The target is an HTH hxlR-type domain-containing protein from an unclassified Brevundimonas.

Target sequence: MDTASHHHFHPVDRRVQAGECVVDAALDLIGGKWKGMIVYQLLSAESLRFNALKRHVGDITQRMLTKQLRELEDAGLVSRTVYAEVPPRVEYRLTQAGRGLAPVVAALRDWGETHLRLRATEDAT

Starting nanobody, numbered sequentially along the chain: EVQLVESGGGLVQAGGSLRLSCVASGIDVDLDNMAWYRQPPGNERDWVATIVRDETFYADSVKGRFTVSRDNAKNTLYLQMNSLEPEDTATYYCWDDYLEIWGQGTLVTVSS

Co-folded model of the target and the binder:
């Protein structure tokens, strides 16, 4: 299934529509220092509030997390829900497209444990 | 680090108006999910109003009288309070719901 919605007009979507490799586009969509960890944390929970997500991601500023979340929302991978209770509550969760990244995240983790953990262990000894 | 500083409180007669300001210190502060609370003398803090991006929410007791807004260029959250009543007397606090931090508060006294 085409997880990059043709109804969502994101710069990465334009690149794929222009014929760019979908692997390159996907890496740009979720790449960088923070987006993988954000997706990972949201896969591990049904939803999270901003400050809880900030604590789980770790050494990230409010400005940077806001930016990352807006970019993930614009990419159609994260949705923000405003619960109209008293007072209102805001939570973040993965969209259906974002949850489609579960096997990708799992493969990255498995690869990293096999190839990066061994390197780190050798360097530490 | 973000700090919130409220101002604009004071003494006003019933039926009057005030505009409160909350200035957030910090470069590129994002006021995406901000709220006003108030603490009447001898009571707990009560929620007043919230702004989340382009949506606003109000406690029933202030609907139609209070308006929350912000100016991102000035890193400032506002509360416009009209048709003030003595029961609106309280210390008003700014709250950043994302960071879960409070401002210092500004006192509003509404006399009859």
């Amino acid at each position: 299934m085409d997880t990059a919605s043709h109804h969502h007009f994101h710069p990465v979507d334009r690149r794929v529509q222009a014929g760019e490799c979908v692997v390159d586009a996907a890496l740009d969509l979720i790449g960088g220092k923070w987006k993988g960890m954000i997706v990972y944390q949201l896969l591990s929970a049904e939803s999270l509030r901003f400050n809880a997500l900030k604590r789980h991601v770790g050494d990230i500023t409010q400005r940077m997390l806001t930016k990352q979340l807006r970019e993930l929302e614009d990419a159609g991978l994260v949705s923000r829900t405003v619960y109209a209770e008293v007072p209102p509550r805001v939570e973040y969760r993965l969209t259906q497209a974002g949850r489609g990244l579960a096997p990708v995240v799992a493969a990255l983790r498995d690869w990293g444990e096999t190839h990066l953990r061994l390197r780190a262990t050798e360097d530490a000894t | 680090e973000v700090q919130l500083v409220e101002s604009g409180g004071g003494l006003v007669q019933a039926g009057g108006s005030l505009r409160l300001s909350c200035v957030a210190s910090g470069i590129d502060v994002d006021l995406d999910n901000m709220a006003w609370y108030r603490q009447p003398p001898g009571n707990e803090r009560d929620w007043v109003a919230t702004i989340v991006r382009d949506e606003t929410f109000y406690a029933d007791s202030v609907k139609g009288r209070f308006t929350v807004s912000r100016d991102n260029a000035k890193n400032t959250l506002y509360l416009q309070m009209n048709s003030l009543e003595p029961e609106d007397t309280a210390t008003y606090y700014c709250w950043d719901d994302y960071l879960e931090i409070w401002g210092q508060g500004t006192l509003v006294t509404v006399s009859s």

Every structure and binding outcome described here was predicted computationally, not measured.

## Trial 1: Positions 53, 97 and 98

With Arg53→Val + Asp97→His + Tyr98→Glu, predicted affinity was far lower, and the starting design remained the incumbent, the best so far. Originally, the binder's Arg53 and Asp97 formed salt bridges with target Glu73 and Arg49, respectively, while Tyr98 lay against target Phe50 and hydrogen-bonded to Tyr92. The mutant could not be placed reliably on the target, and no single mutation can be blamed.

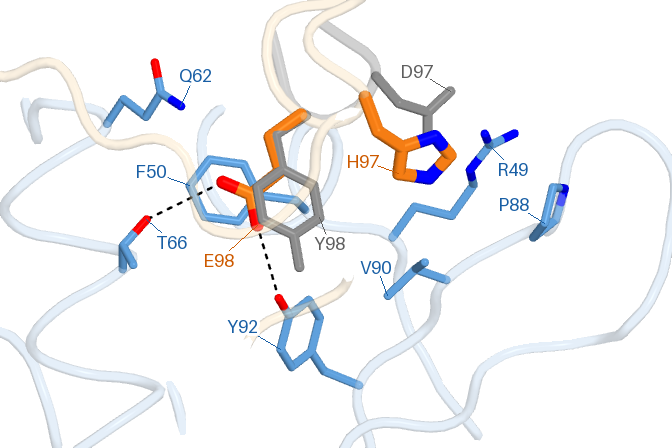
Tyr98→Glu and Asp97→His near target Arg49, Phe50 and Tyr92, with old side chains gray, new ones orange and target residues blue. The close-ups each come from a single predicted structure, whose polar contacts are dashed; a bond that most other predictions lack is treated as absent in the text.

## Trial 2: Position 30

Asp30→Ser was computed to be strongly unfavorable. Asp30, in CDR1, had rested on target Thr66 and made a backbone hydrogen bond to Gln62. No dependable complex emerged with serine. Since serine keeps the same backbone, the acidic side chain probably mattered.

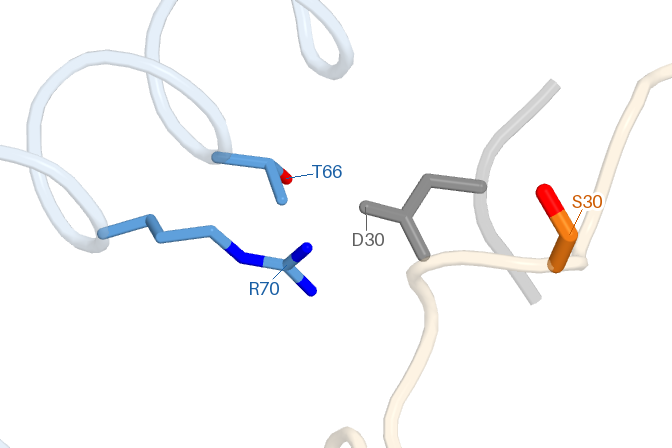
Asp30→Ser beside target Thr66 and Arg70.

## Trial 3: Positions 29, 50 and 52

Val29→Ala + Thr50→Ser + Val52→Ile was expected to enhance affinity and became the incumbent. Val29 had lacked a steady partner, whereas Ala29 made a backbone hydrogen bond to target Arg63, and neighboring Asp30 gained a hydrogen bond to target Thr66. In CDR2, Ser50 preserved the contact with target Pro88, while Ile52 kept target Val90 and also reached Val82 and Pro88. Isoleucine's extra carbon plausibly covered this hydrophobic patch better, though its contribution was not isolated.

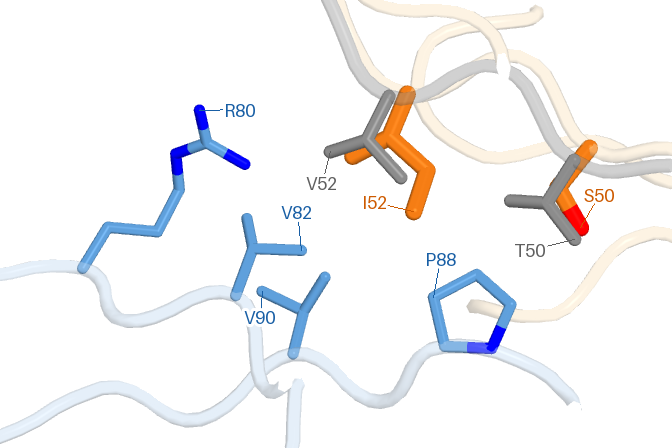
Val52→Ile and Thr50→Ser near target Val82, Pro88 and Val90.

## Trial 4: Positions 53, 97 and 98

Computed binding went down sharply with Arg53→Gln + Asp97→Glu + Tyr98→Glu. As in trial 1, the binder gave up the positive charge facing target Glu73 and the ring against target Phe50. Those losses may have contributed, but the modelled complex was too uncertain to interpret.

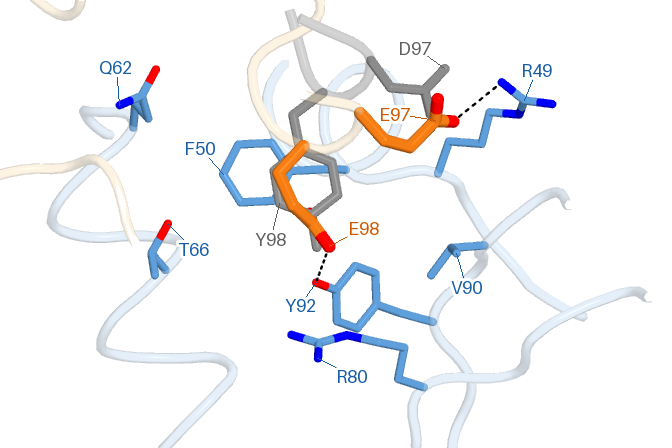
Tyr98→Glu and Asp97→Glu near target Arg49, Phe50 and Tyr92.

## Trial 5: Positions 28 and 98

Asp28→Gly + Tyr98→Pro was expected to give a stronger binder, and both mutations were carried forward. Gly28 lost aspartate's contact with target Thr61 but retained the hydrogen bond between its backbone and that of target Arg63. In CDR3, Pro98 stayed against target Phe50 and exchanged the hydrogen bond to Tyr92 for a main-chain bond with Asn51. Glycine frees the backbone and proline restricts it, so either could have helped its loop fit.

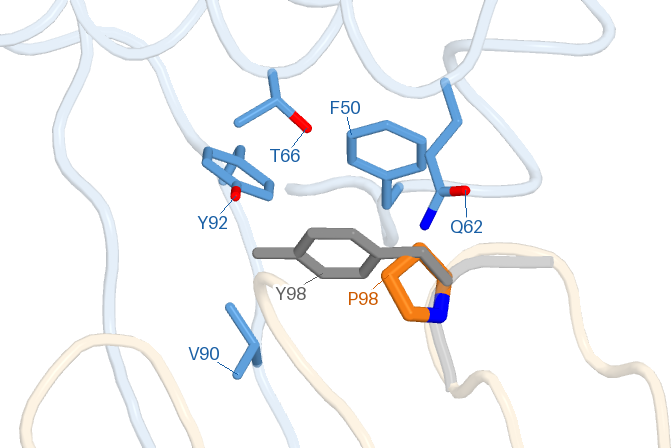
Tyr98→Pro beside target Phe50 and Tyr92.

## Trial 6: Positions 28 and 98

Gly28→Asn + Pro98→Phe was expected to reduce affinity and was dropped. Phe98 touched target Phe50 and Gln62 but lacked the main-chain bond to Asn51. Asn28 only grazed target Arg63, and the binder's Ala29 and Asp30 lost their backbone hydrogen bonds to target Arg63 and Gln62. The added aromatic contact apparently did not compensate.

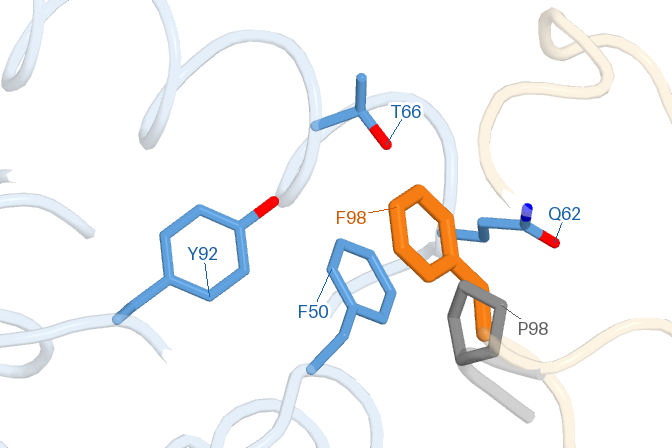
Pro98→Phe near target Phe50 and Gln62.

## Trial 7: Position 28

Predicted affinity was lower with Gly28→Asp, so glycine stayed. The restored aspartate formed a salt bridge with target Arg63, but binder positions 28 and 29 lost their backbone hydrogen bonds to that residue. This single mutation suggests that close backbone contact was worth more here than pairing charges.

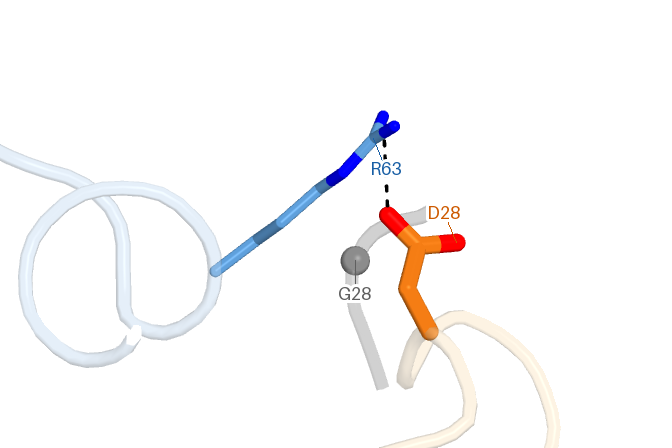
Gly28→Asp beside target Arg63, with the old binder overlaid on the new pose.

## Trial 8: Positions 28, 33 and 98

Gly28→Asp + Asn33→Phe + Pro98→Asp was expected to make a much weaker binder. Phe33 gained packing against target Pro88, Arg89 and Val90, and Asp98 kept proline's contacts. However, Asp28 scarcely reached target Arg63, binder Asp30 and Asp96 lost hydrogen bonds to target Gln62, and binder Asp32 left target Thr66. Loosening the hold on that helix probably outweighed the new packing.

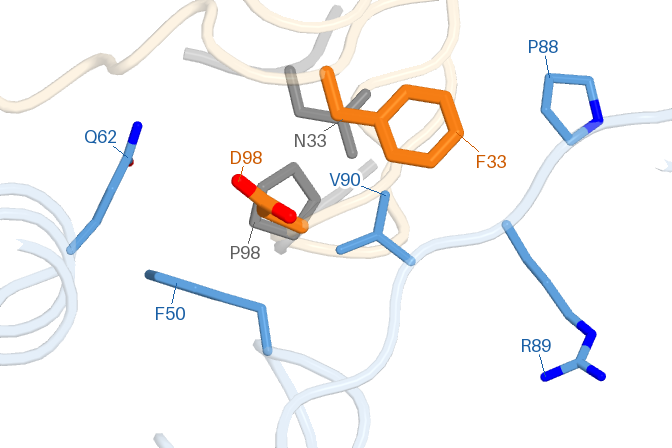
Pro98→Asp and Asn33→Phe near target Phe50, Pro88, Arg89 and Val90.

## Trial 9: Position 98

Computed binding went up with Pro98→Asn, making this the new incumbent. Like proline, asparagine lay against target Phe50 and paired backbones with Asn51. The gains appeared nearby, where target Arg49 acquired a backbone hydrogen bond with binder Asp97 and a salt bridge with binder Glu100. Releasing proline's constraint may have let CDR3 settle around the arginine.

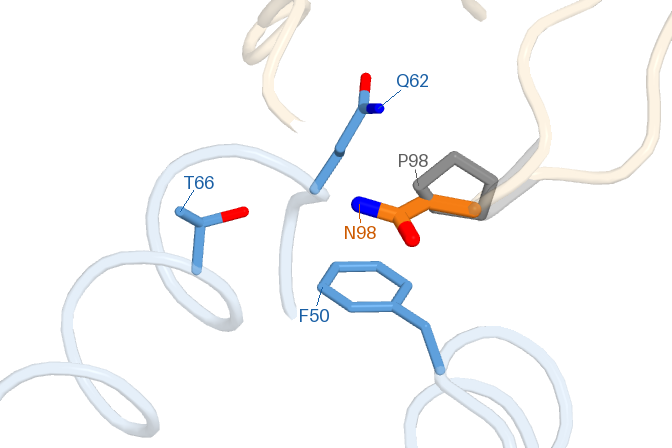
Pro98→Asn near target Phe50, Gln62 and Thr66.

## Trial 10: Positions 30, 57 and 96

Asp30→Pro + Phe57→Thr + Asp96→Ala was computed to be highly unfavorable. Both aspartates had hydrogen-bonded to target Gln62, and Phe57 had covered target Pro88. Proline and alanine side chains cannot form such bonds, but without a trustworthy structure the cause remained uncertain.

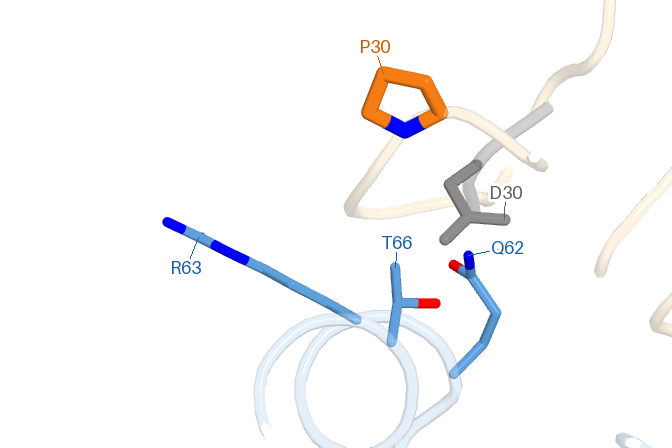
Asp30→Pro beside target Gln62, Arg63 and Thr66.

## Trial 11: Position 99

Leu99→Arg lowered predicted affinity, and the incumbent stood. Leucine had nestled against target Lys54 and Gln62. Arginine still touched Gln62 but brought positive charge close to Lys54, making repulsion a likely cost. Binder Asp97 also lost its backbone hydrogen bond to target Arg49.

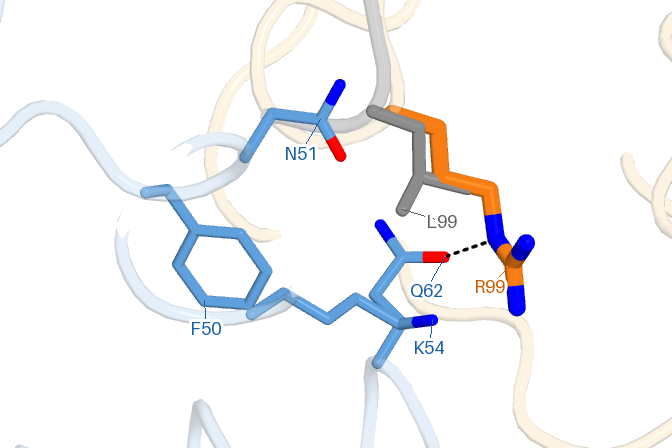
Leu99→Arg near target Lys54 and Gln62.

## Trial 12: Positions 57 and 100

With Phe57→Ile + Glu100→Asp, computed binding went down. Ile57 maintained contact with target Pro88, but Asp100 lost the salt bridge to target Arg49 and only brushed Asn51. Binder Asp97's backbone bond to Arg49 disappeared too. Aspartate may have been too short, although losing the ring at position 57 could also have mattered.

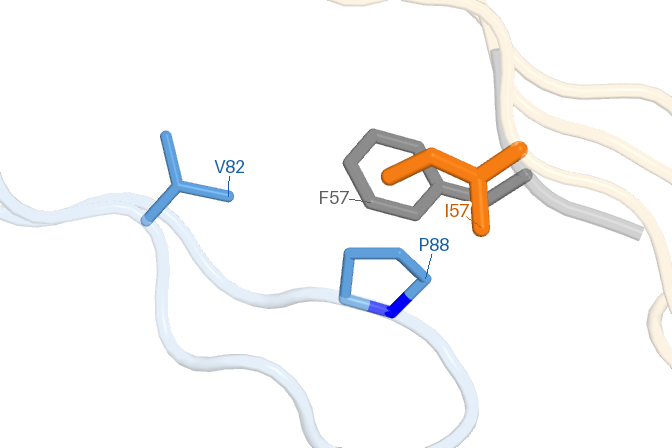
Phe57→Ile beside target Val82 and Pro88.

## Trial 13: Positions 32, 33 and 98

Asp32→Tyr + Asn33→Ser + Asn98→Trp was expected to reduce affinity greatly. Both new aromatic side chains packed broadly, including against target Phe50 and Gln62. Yet position 32 lost its salt bridge to target Arg70, and binder residues 28 to 30 lost hydrogen bonds to target Arg63 and Gln62. The added bulk may have displaced CDR1.

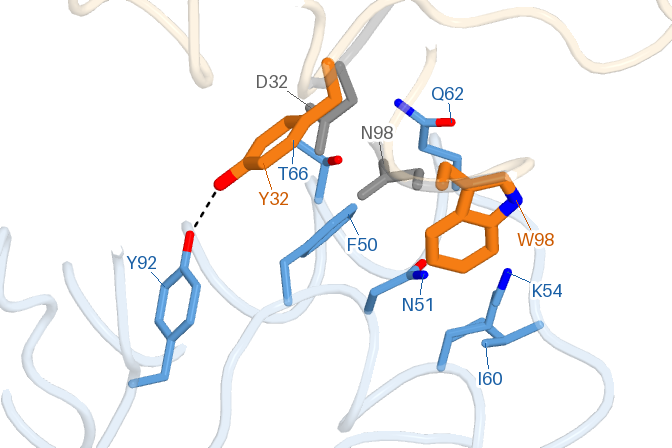
Asn98→Trp and Asp32→Tyr near target Phe50, Lys54, Gln62 and Tyr92, with the old binder overlaid on the new pose.

## Trial 14: Positions 28, 53 and 98

Predicted affinity was much lower for Gly28→Gln + Arg53→Phe + Asn98→Gly. Phe53 removed a positive charge near target Arg70 and Arg80, but also the salt bridge to Glu73. Gln28 and Gly98 made only glancing contacts, losing the main-chain bonds to target Arg63 and Asn51. New polar contacts from binder Glu100 to target Asn51 and Arg55 were apparently insufficient.

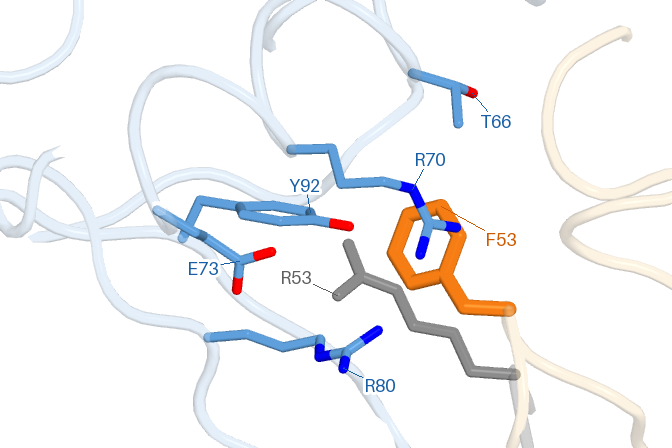
Arg53→Phe among target Arg70, Glu73, Arg80 and Tyr92.

## Trial 15: Positions 33, 99 and 100

Asn33→Leu + Leu99→Ser + Glu100→Tyr sent computed binding down steeply. Leu33 met target Val90 more fully, but Ser99 gave up leucine's packing and Tyr100 could not form a salt bridge with target Arg49. CDR1 gained salt bridges to target Arg70 and Arg80 while losing its backbone bonds to Gln62 and Arg63, suggesting that the binder had shifted.

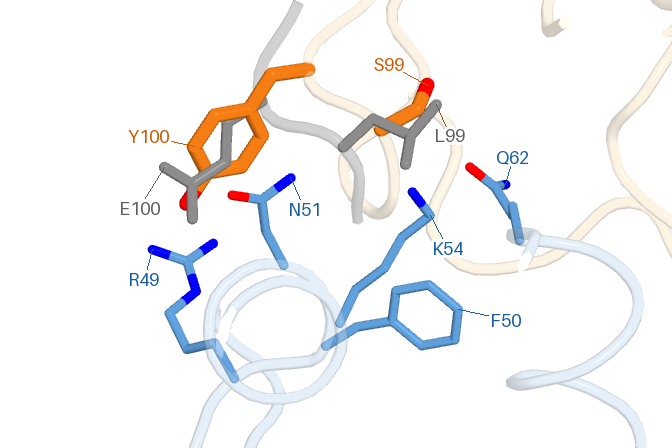
Leu99→Ser and Glu100→Tyr near target Arg49, Asn51 and Lys54.

## Trial 16: Positions 28 and 99

Gly28→Leu + Leu99→Phe was expected to yield a far weaker binder. Phe99 kept leucine's partners, whereas Leu28 replaced the main-chain bond to target Arg63 with packing. Binder Asp30 lost hydrogen bonds to target Gln62 and Thr66 and its contact with Arg63. Disturbance of CDR1 was the likely cost, though either mutation could have caused it.

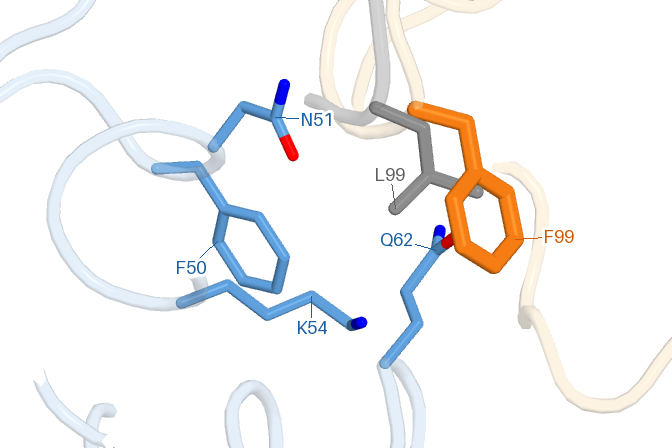
Leu99→Phe near target Lys54 and Gln62.

## The final design and what the predictions favor

The best design came from trial 9. It carried Asp28→Gly + Val29→Ala + Thr50→Ser + Val52→Ile + Tyr98→Asn, and its predicted affinity was far higher than that of the starting nanobody.

Final sequence: EVQLVESGGGLVQAGGSLRLSCVASGIGADLDNMAWYRQPPGNERDWVASIIRDETFYADSVKGRFTVSRDNAKNTLYLQMNSLEPEDTATYYCWDDNLEIWGQGTLVTVSS

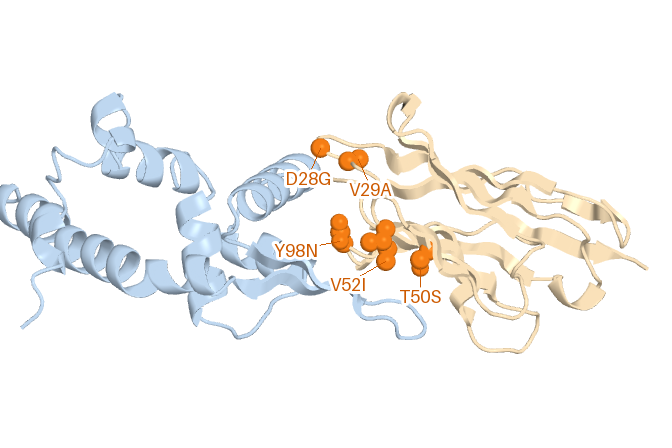
The final complex, with the target pale blue, the binder pale orange and side chains that differ from the start as orange spheres.

The predictions favor a CDR1 that hydrogen-bonds closely to the target helix bearing Gln62, Arg63, Thr66 and Arg70. That means small residues at binder positions 28 and 29, particularly Gly28, and aspartates at 30 and 32. The target's hydrophobic patch around Pro88 suits the binder's Trp47, Ile52 and Phe57, with a small Ser50 alongside, while binder Arg53 supplies a positive partner for target Glu73.

In CDR3, they favor Asp96 facing target Gln62, acidic Asp97 and Glu100 around target Arg49, a compact, neutral Asn98 at target Phe50 and Asn51, and nonpolar Leu99 beside target Lys54. They argue against enlarging Gly28, replacing Asp30 or putting a positive charge at 99. Extra packing or salt bridges are best avoided when they cost CDR1 its hydrogen bonds to the helix.